User: The target is a nucleic acid-binding protein from Mycobacterium: MTTCPVRAALHARVPELAHDLIEIVAVARDPGRRAKVAVRARIPGVNPVGACIGWGGLRIGDVEKRLHGERVSIVAYDPDPATYVTSAIAVPSATAHITDPTHHEIRVCVDAGDYPRALGKCGHNLRLAGELTHFHIQLQANTDPAPTPDTASPQLVAAH
The starting minibinder is: MSSISDSIIEKMVAKLYERAEQSDKEDKISILKEIISILEDYLEKYGSKELADDLNSWKIILRKIASQ

Computed backbone of the complex, before any changes:
């Protein structure tokens, strides 16, 4: 049986995954570079994202080390597609509105200063979010009001 | 108490869990009870939301293993 290395690393480090308190819903990867992993609780009262990240990021840091530095972002699954896609984009200003539920099309709007972060270098963040959620994501920058200098700082894309 | 103490506790628990996963059922149960005791004692004195979430998970895990 072929096993995804990201799933394997998470199961090895996260007791809640190993014992079925939480589950991995989906994984999207650029192998060796970065991954997004959607998780949800199987048991009420368990925090699936917190369990994977661990105190101070210690658990996810151990996972990334086992993966030889591949960066892993943990996404909260949500049955509401707008909430789930917004979480997958992982940009604070992001809002989402389903444009075609039958064809899984959704529009994500972000502040103009966050657009580079939402897109990611070579579009990786947007592409991985789409792969993870199985939505066709149309990314738009908000044009109203005019951007302030604070919204023109795209460096956070590189920090996850 | 400081977040440094939480880090030390998390690392201690992680090492115990690693040993538990390589142990038979009886030894695994004993190690899990030790993890729970460590976390209960720490949280009684100092509190920590992250470690309290962990404690809840460990209690659920212990019940699952003990019932098998």
């Amino acid at each position: 049986m072929t096993t995804c290395p990201v799933r394997a690393a998470l199961h090895a480090r996260v007791p809640e995954l190993a014992h079925d308190l939480i589950e991995i819903v989906a994984v999207a990867r650029d192998p060796g570079r970065r991954a997004k992993v959607a998780v949800r609780a199987r048991i009420p009262g368990v925090n699936p994202v917190g369990a994977c990240i661990g105190w101070g990021g210690l658990r996810i840091g151990d996972v990334e080390k086992r993966l030889h530095g591949e960066r892993v972002s943990i996404v909260a699954y949500d049955p509401d597609p707008a909430t789930y896609v917004t979480s997958a984009i992982a940009v604070p200003s992001a809002t989402a509105h389903i444009t075609d539920p039958t064809h899984h099309e959704i529009r994500v709007c972000v502040d103009a200063g966050d657009y580079p972060r939402a897109l990611g270098k070579c579009g990786h963040n947007l592409r991985l979010a789409g792969e993870l959620t199985h939505f066709h994501i149309q990314l738009q920058a908000n044009t109203d009001p005019a951007p302030t200098p604070d919204t023109a700082s795209p460096q956070l894309v590189a920090a996850h | 108490m400081s977040s440094i103490s939480d880090s030390i506790i998390e690392k201690m628990v992680a090492k115990l869990y690693e040993r538990a996963e390589q142990s038979d059922k009886e030894d695994k149960i004993s190690i899990l009870k030790e993890i729970i005791s460590i976390l209960e004692d720490y949280l009684e004195k100092y509190g920590s939301k992250e470690l309290a979430d962990d404690l809840n998970s460990w209690k659920i895990i212990l019940r699952k293993i003990a019932s098998q």
Where do they meet?

Reply: Binder helices 1 and 3 cover a site that includes the target's Pro15, His19, Leu21, Trp55 and Leu58, along with charged Arg13, Glu16 and Arg59. All structures and effects on binding here are computed, not measured.

User: If built, would S7L beat the parent, our best design so far?

Reply: Probably not; they are predicted to be even. In helix 1, leucine keeps serine's contact with target Trp55 and adds Leu58, without evident benefit.

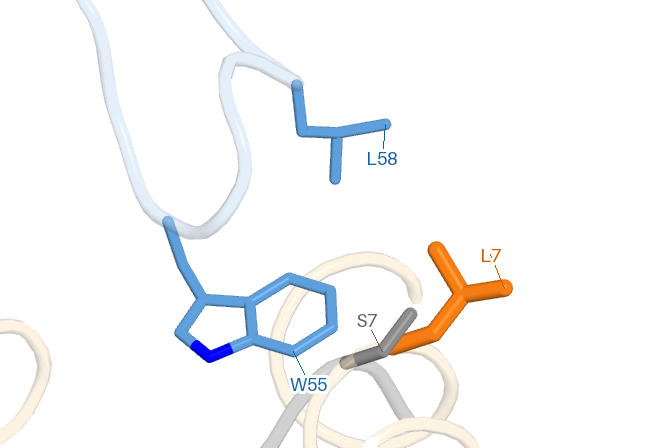
S7L beside target Trp55 and Leu58, with the old side chain gray, the new one orange and target residues blue. Dashes in these pictures mark polar contacts in a single prediction; the text counts only contacts that most of the models share.

User: Does E21D+I65A bind more tightly?

Reply: No, predicted binding is far weaker. Both shortened side chains lose target His19, which binder Glu21 grazed and Ile65 rested against. Binder Asp54 also loses its salt bridge to target Arg59. Neither substitution can be blamed individually.

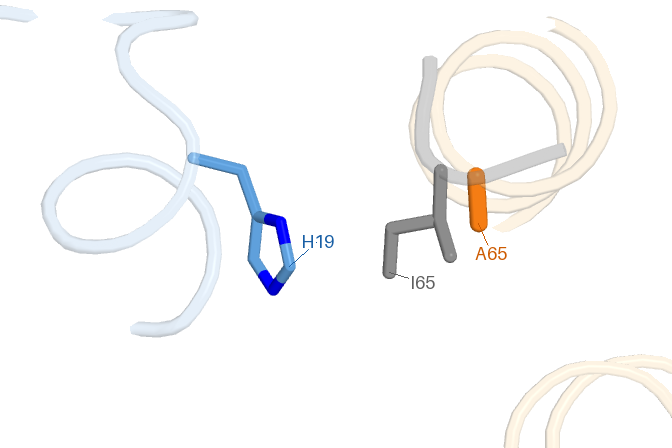
I65A near target His19.

User: How does Y17V rank against the parent?

Reply: The parent is predicted to be much stronger. Tyr17, in helix 1, lies against target Pro15 and hydrogen-bonds to His19. Valine lacks both ring and hydroxyl, which may explain why no reliable binding arrangement emerges.

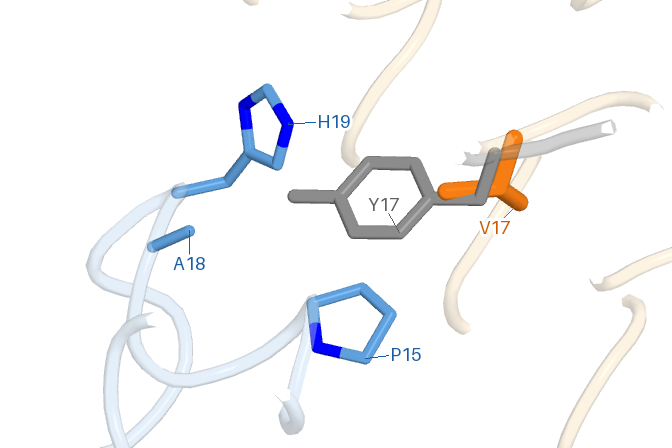
Y17V with target Pro15, Ala18 and His19.

User: Would I61T beat the parent?

Reply: Probably not; it falls far short, with no convincing placement. Ile61, in helix 3, nestles among target Pro15, His19 and Leu21. Threonine is presumably too small and polar there.

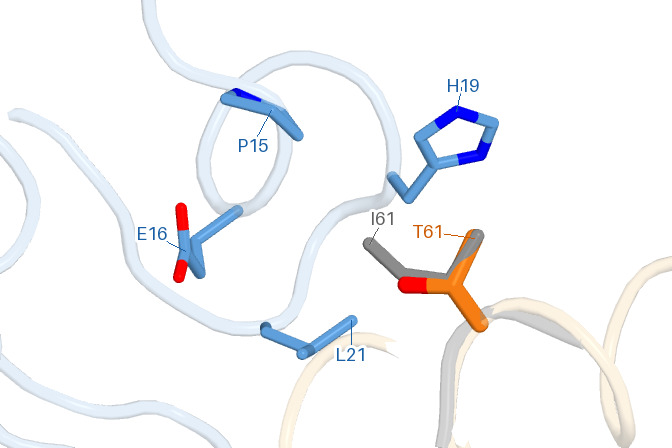
I61T laid onto the parent's pose, with target Pro15, Glu16, His19 and Leu21.

User: Is S3R+K11R a tighter binder?

Reply: Yes, it is predicted to be, and becomes the parent. Arg3, in the opening loop, touches target Trp55 as serine did. Arg11 trades lysine's packing on target Leu58 for a salt bridge with Asp62, despite nearby positive Arg13 and Lys65. That bridge may help, but the substitutions are not separated.

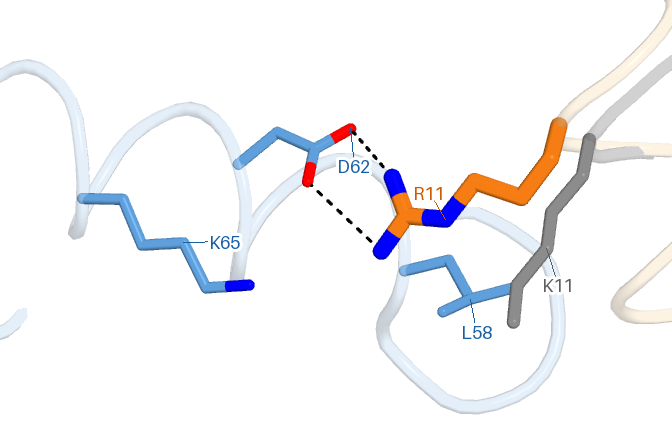
K11R with target Leu58, Asp62 and Lys65.

User: Which ranks higher, E10D or this parent?

Reply: The variant appears stronger and is carried forward. Aspartate keeps the salt bridge to target Arg13 and the Leu58 contact, loses the Arg59 bridge, and approaches negative Asp62. It also meets target Trp55, as binder Ile9, Leu39 and Leu51 now do, while Glu50 recedes. The shorter side chain may let these hydrophobic residues close around the ring.

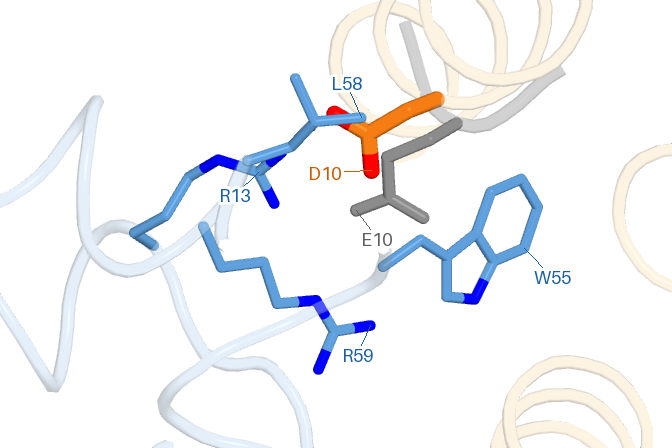
E10D with target Arg13, Trp55, Leu58 and Arg59.

User: Would E50D+W58Y outdo the parent?

Reply: Probably not; it falls far behind. In helix 3, Asp50 presses on target Trp55, which glutamate only brushed, and Tyr58 keeps tryptophan's contact with Pro15. The binder shifts, and its Ile9 and Asp10 leave Trp55.

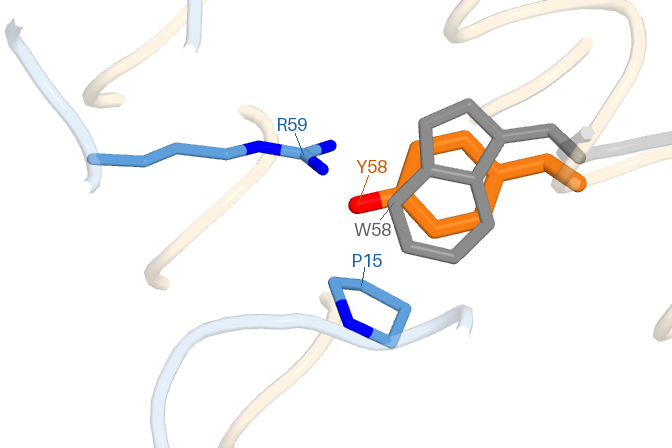
W58Y with target Pro15 and Arg59.

User: Does E50D alone bind more tightly?

Reply: No, modelled binding is again far weaker. Asp50 meets target Trp55 while binder Ile9, Leu39 and Asp54 lose it, suggesting that this carboxylate disrupts better packing. Since E50D suffices for a large loss, W58Y's effect remains unknown.

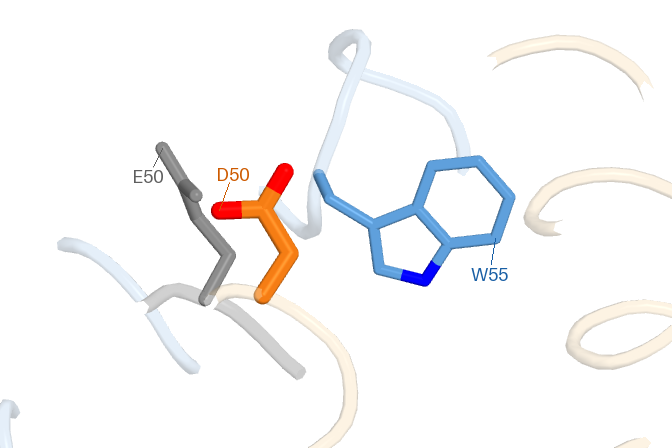
E50D beside target Trp55.

User: Rank D6Q+S57R against the parent.

Reply: The parent is predicted to bind more strongly. Gln6 retains aspartate's contact with target Trp55, though binder Asp10 loses its own. Arg57 replaces serine's hydrogen bond to target Glu16 with a salt bridge and reaches Val46 and Ala51, but approaches Arg59. Repulsion there could contribute, as could D6Q.

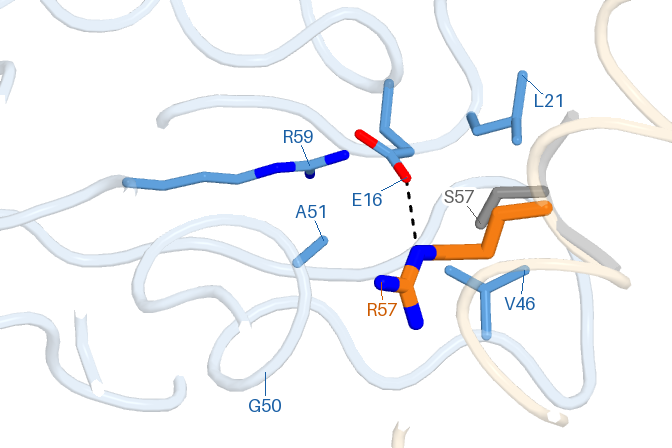
S57R with target Glu16, Leu21, Val46, Ala51 and Arg59.

User: If built, would D54E+I61E win?

Reply: Probably not; it does far worse and finds no dependable pose. In the parent, Asp54 bridges to target Arg59 and both hydrogen-bonds to and packs against Trp55. Glutamate lengthens that side chain, while Glu61 would bring charge into Ile61's largely nonpolar seat. Either could be costly.

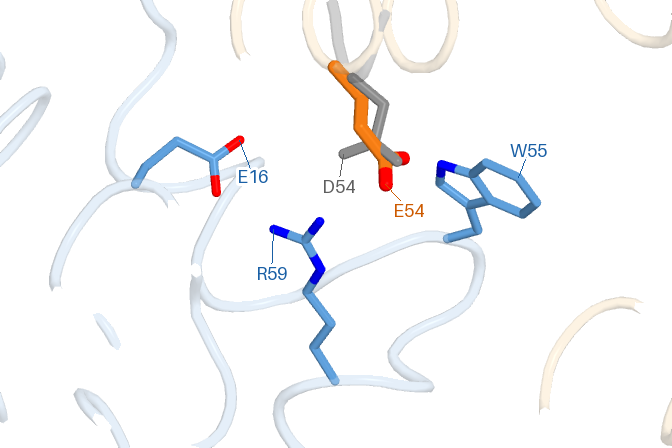
D54E laid onto the parent's pose, with target Glu16, Trp55 and Arg59.

User: Does I9P+I65T tighten binding?

Reply: No, binding is predicted to weaken. Pro9 loses target Trp55, as do binder Asp10, Leu39 and Asp54, and Thr65 only skims His19. Proline may also distort helix 1, but the two effects cannot be disentangled.

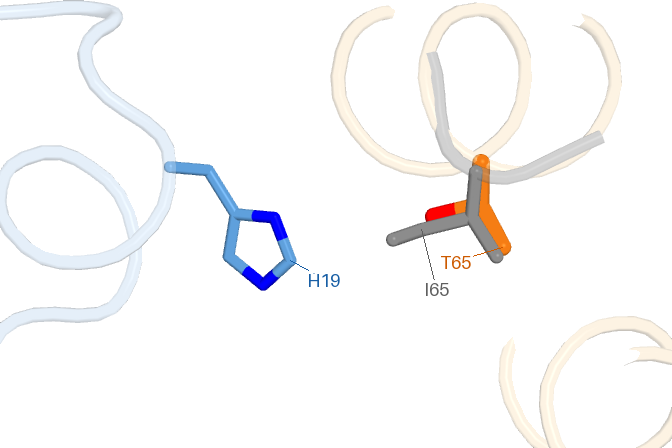
I65T near target His19.

User: Which is stronger, M1K+I61V or the parent?

Reply: The parent, by a wide predicted margin; the variant cannot be placed reliably. Met1 has no lasting target contact, so suspicion falls on Val61, which stays hydrophobic but may underfill isoleucine's space. That remains an inference.

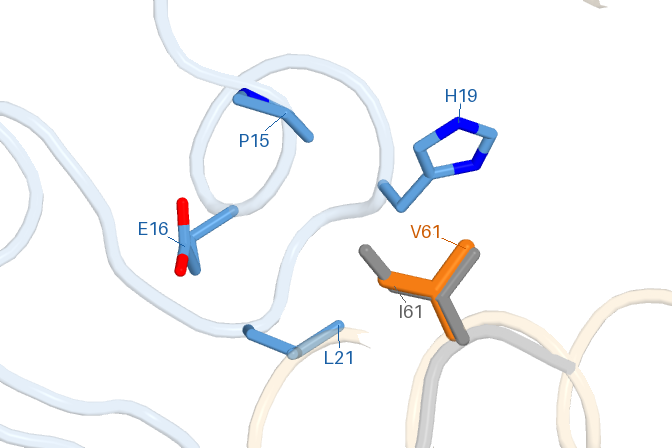
I61V with target Pro15, Glu16, His19 and Leu21.

User: Would D54V beat the parent?

Reply: Probably not; it would fall short. Valine removes a like-charge pairing with target Glu16, but sacrifices the Arg59 salt bridge and Trp55 hydrogen bond, making only glancing contact. Those polar interactions seem worth more than the repulsion costs.

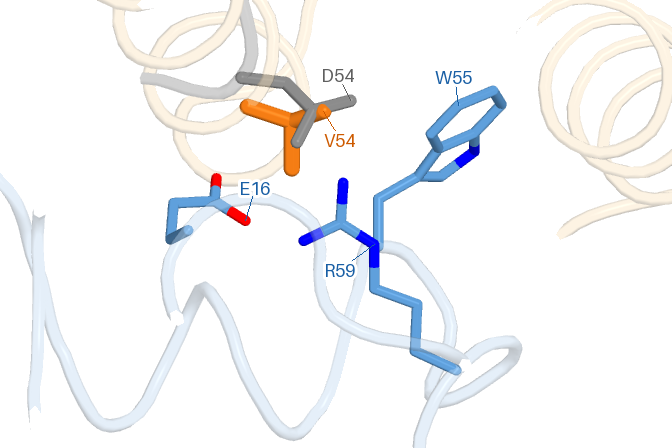
D54V with target Glu16, Trp55 and Arg59.

User: Does D54E+I61Y hold the target more tightly?

Reply: No, computed binding is far weaker. Glu54 keeps target Arg59 but loses Trp55. Tyr61 hydrogen-bonds to target His19 yet gives up Pro15 and Leu21, and binder Ile65 loses His19. Both replacements may be too long for their places.

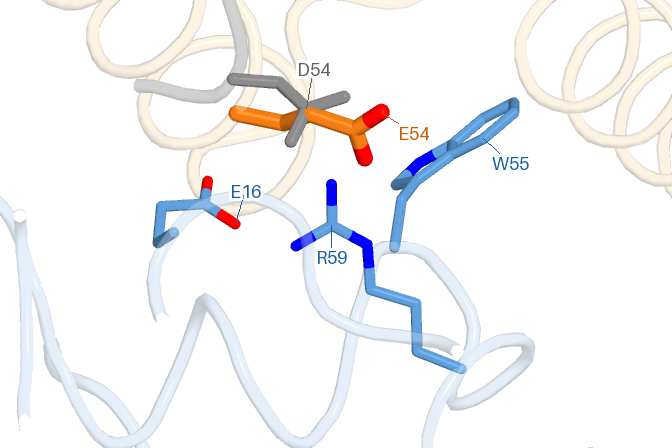
D54E with target Glu16, Trp55 and Arg59.

User: Where does I9N+A14V rank?

Reply: The parent is predicted to be far stronger. Val14, in helix 1, only grazes target Arg13, as alanine did. Polar Asn9 loses target Trp55, along with binder Asp10, Leu39 and Asp54. That disruption likely outweighs new hydrogen bonds to target Asn47 and the Gly45 backbone.

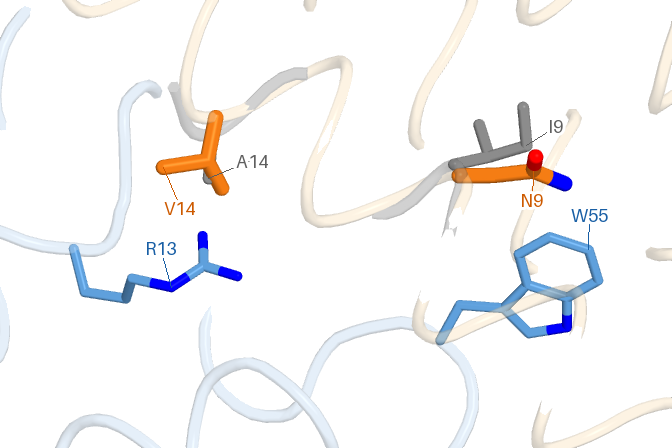
I9N+A14V with target Arg13 and Trp55.

User: Would A14F+S57N beat the parent?

Reply: Most likely, yes, and it is kept. Phe14 packs against target Arg13, plausibly because a flat ring suits arginine's side chain. Asn57 preserves the hydrogen bond to target Glu16 and adds Leu21. Binder Ser7 also gains target Leu58, and Lys64 gains Leu21. Either substitution, or both, could be responsible.

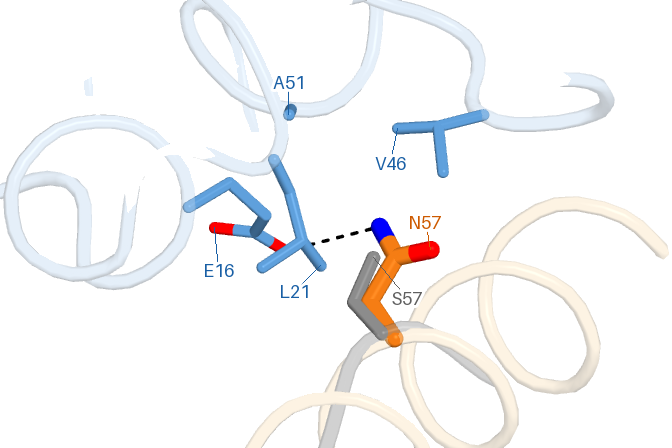
S57N with target Glu16, Leu21, Val46 and Ala51.

User: Which design is best overall?

Reply: The one carrying S3R+E10D+K11R+A14F+S57N, predicted to bind far better than the start, with a confidently modelled interface: MSRISDSIIDRMVFKLYERAEQSDKEDKISILKEIISILEDYLEKYGSKELADDLNNWKIILRKIASQ

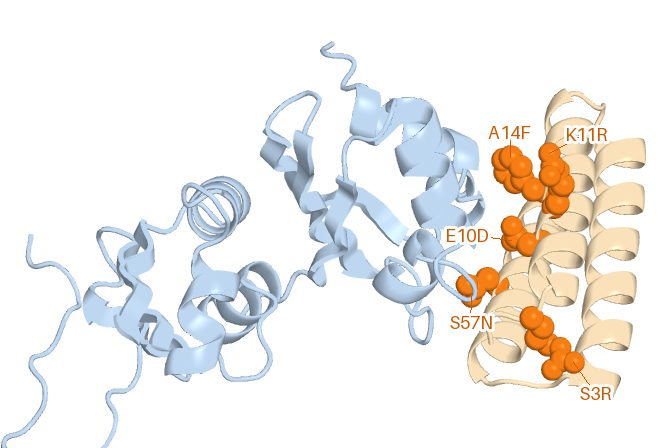
The final complex, with the target pale blue, the binder pale orange and changed side chains as orange spheres.

User: What does this target want from a binder?

Reply: The predictions favor hydrophobic packing at two patches. Around target Trp55, they favor binder Ile9, Leu39 and Leu51, with short acidic Asp10 and Asp54 alongside, bridging to target Arg13 and Arg59 respectively. At target Pro15, His19 and Leu21, they favor isoleucine at binder position 61 and a hydrogen-bonding ring at 17, flanked by Trp58 and Ile65.

Aromatic Phe14 against target Arg13 and neutral, polar Asn57 against Glu16 are favored as a pair. Arg3 and Arg11 also help jointly, though neither is a clear contact in the final model.

The predictions argue against aspartate at binder position 50, valine at 17 or 54, and threonine at 61. Every variant replacing Ile9, Ile61 or Ile65 fares worse, although most carry a second substitution. Above all, avoid gaining a new contact at the expense of the packing around either patch.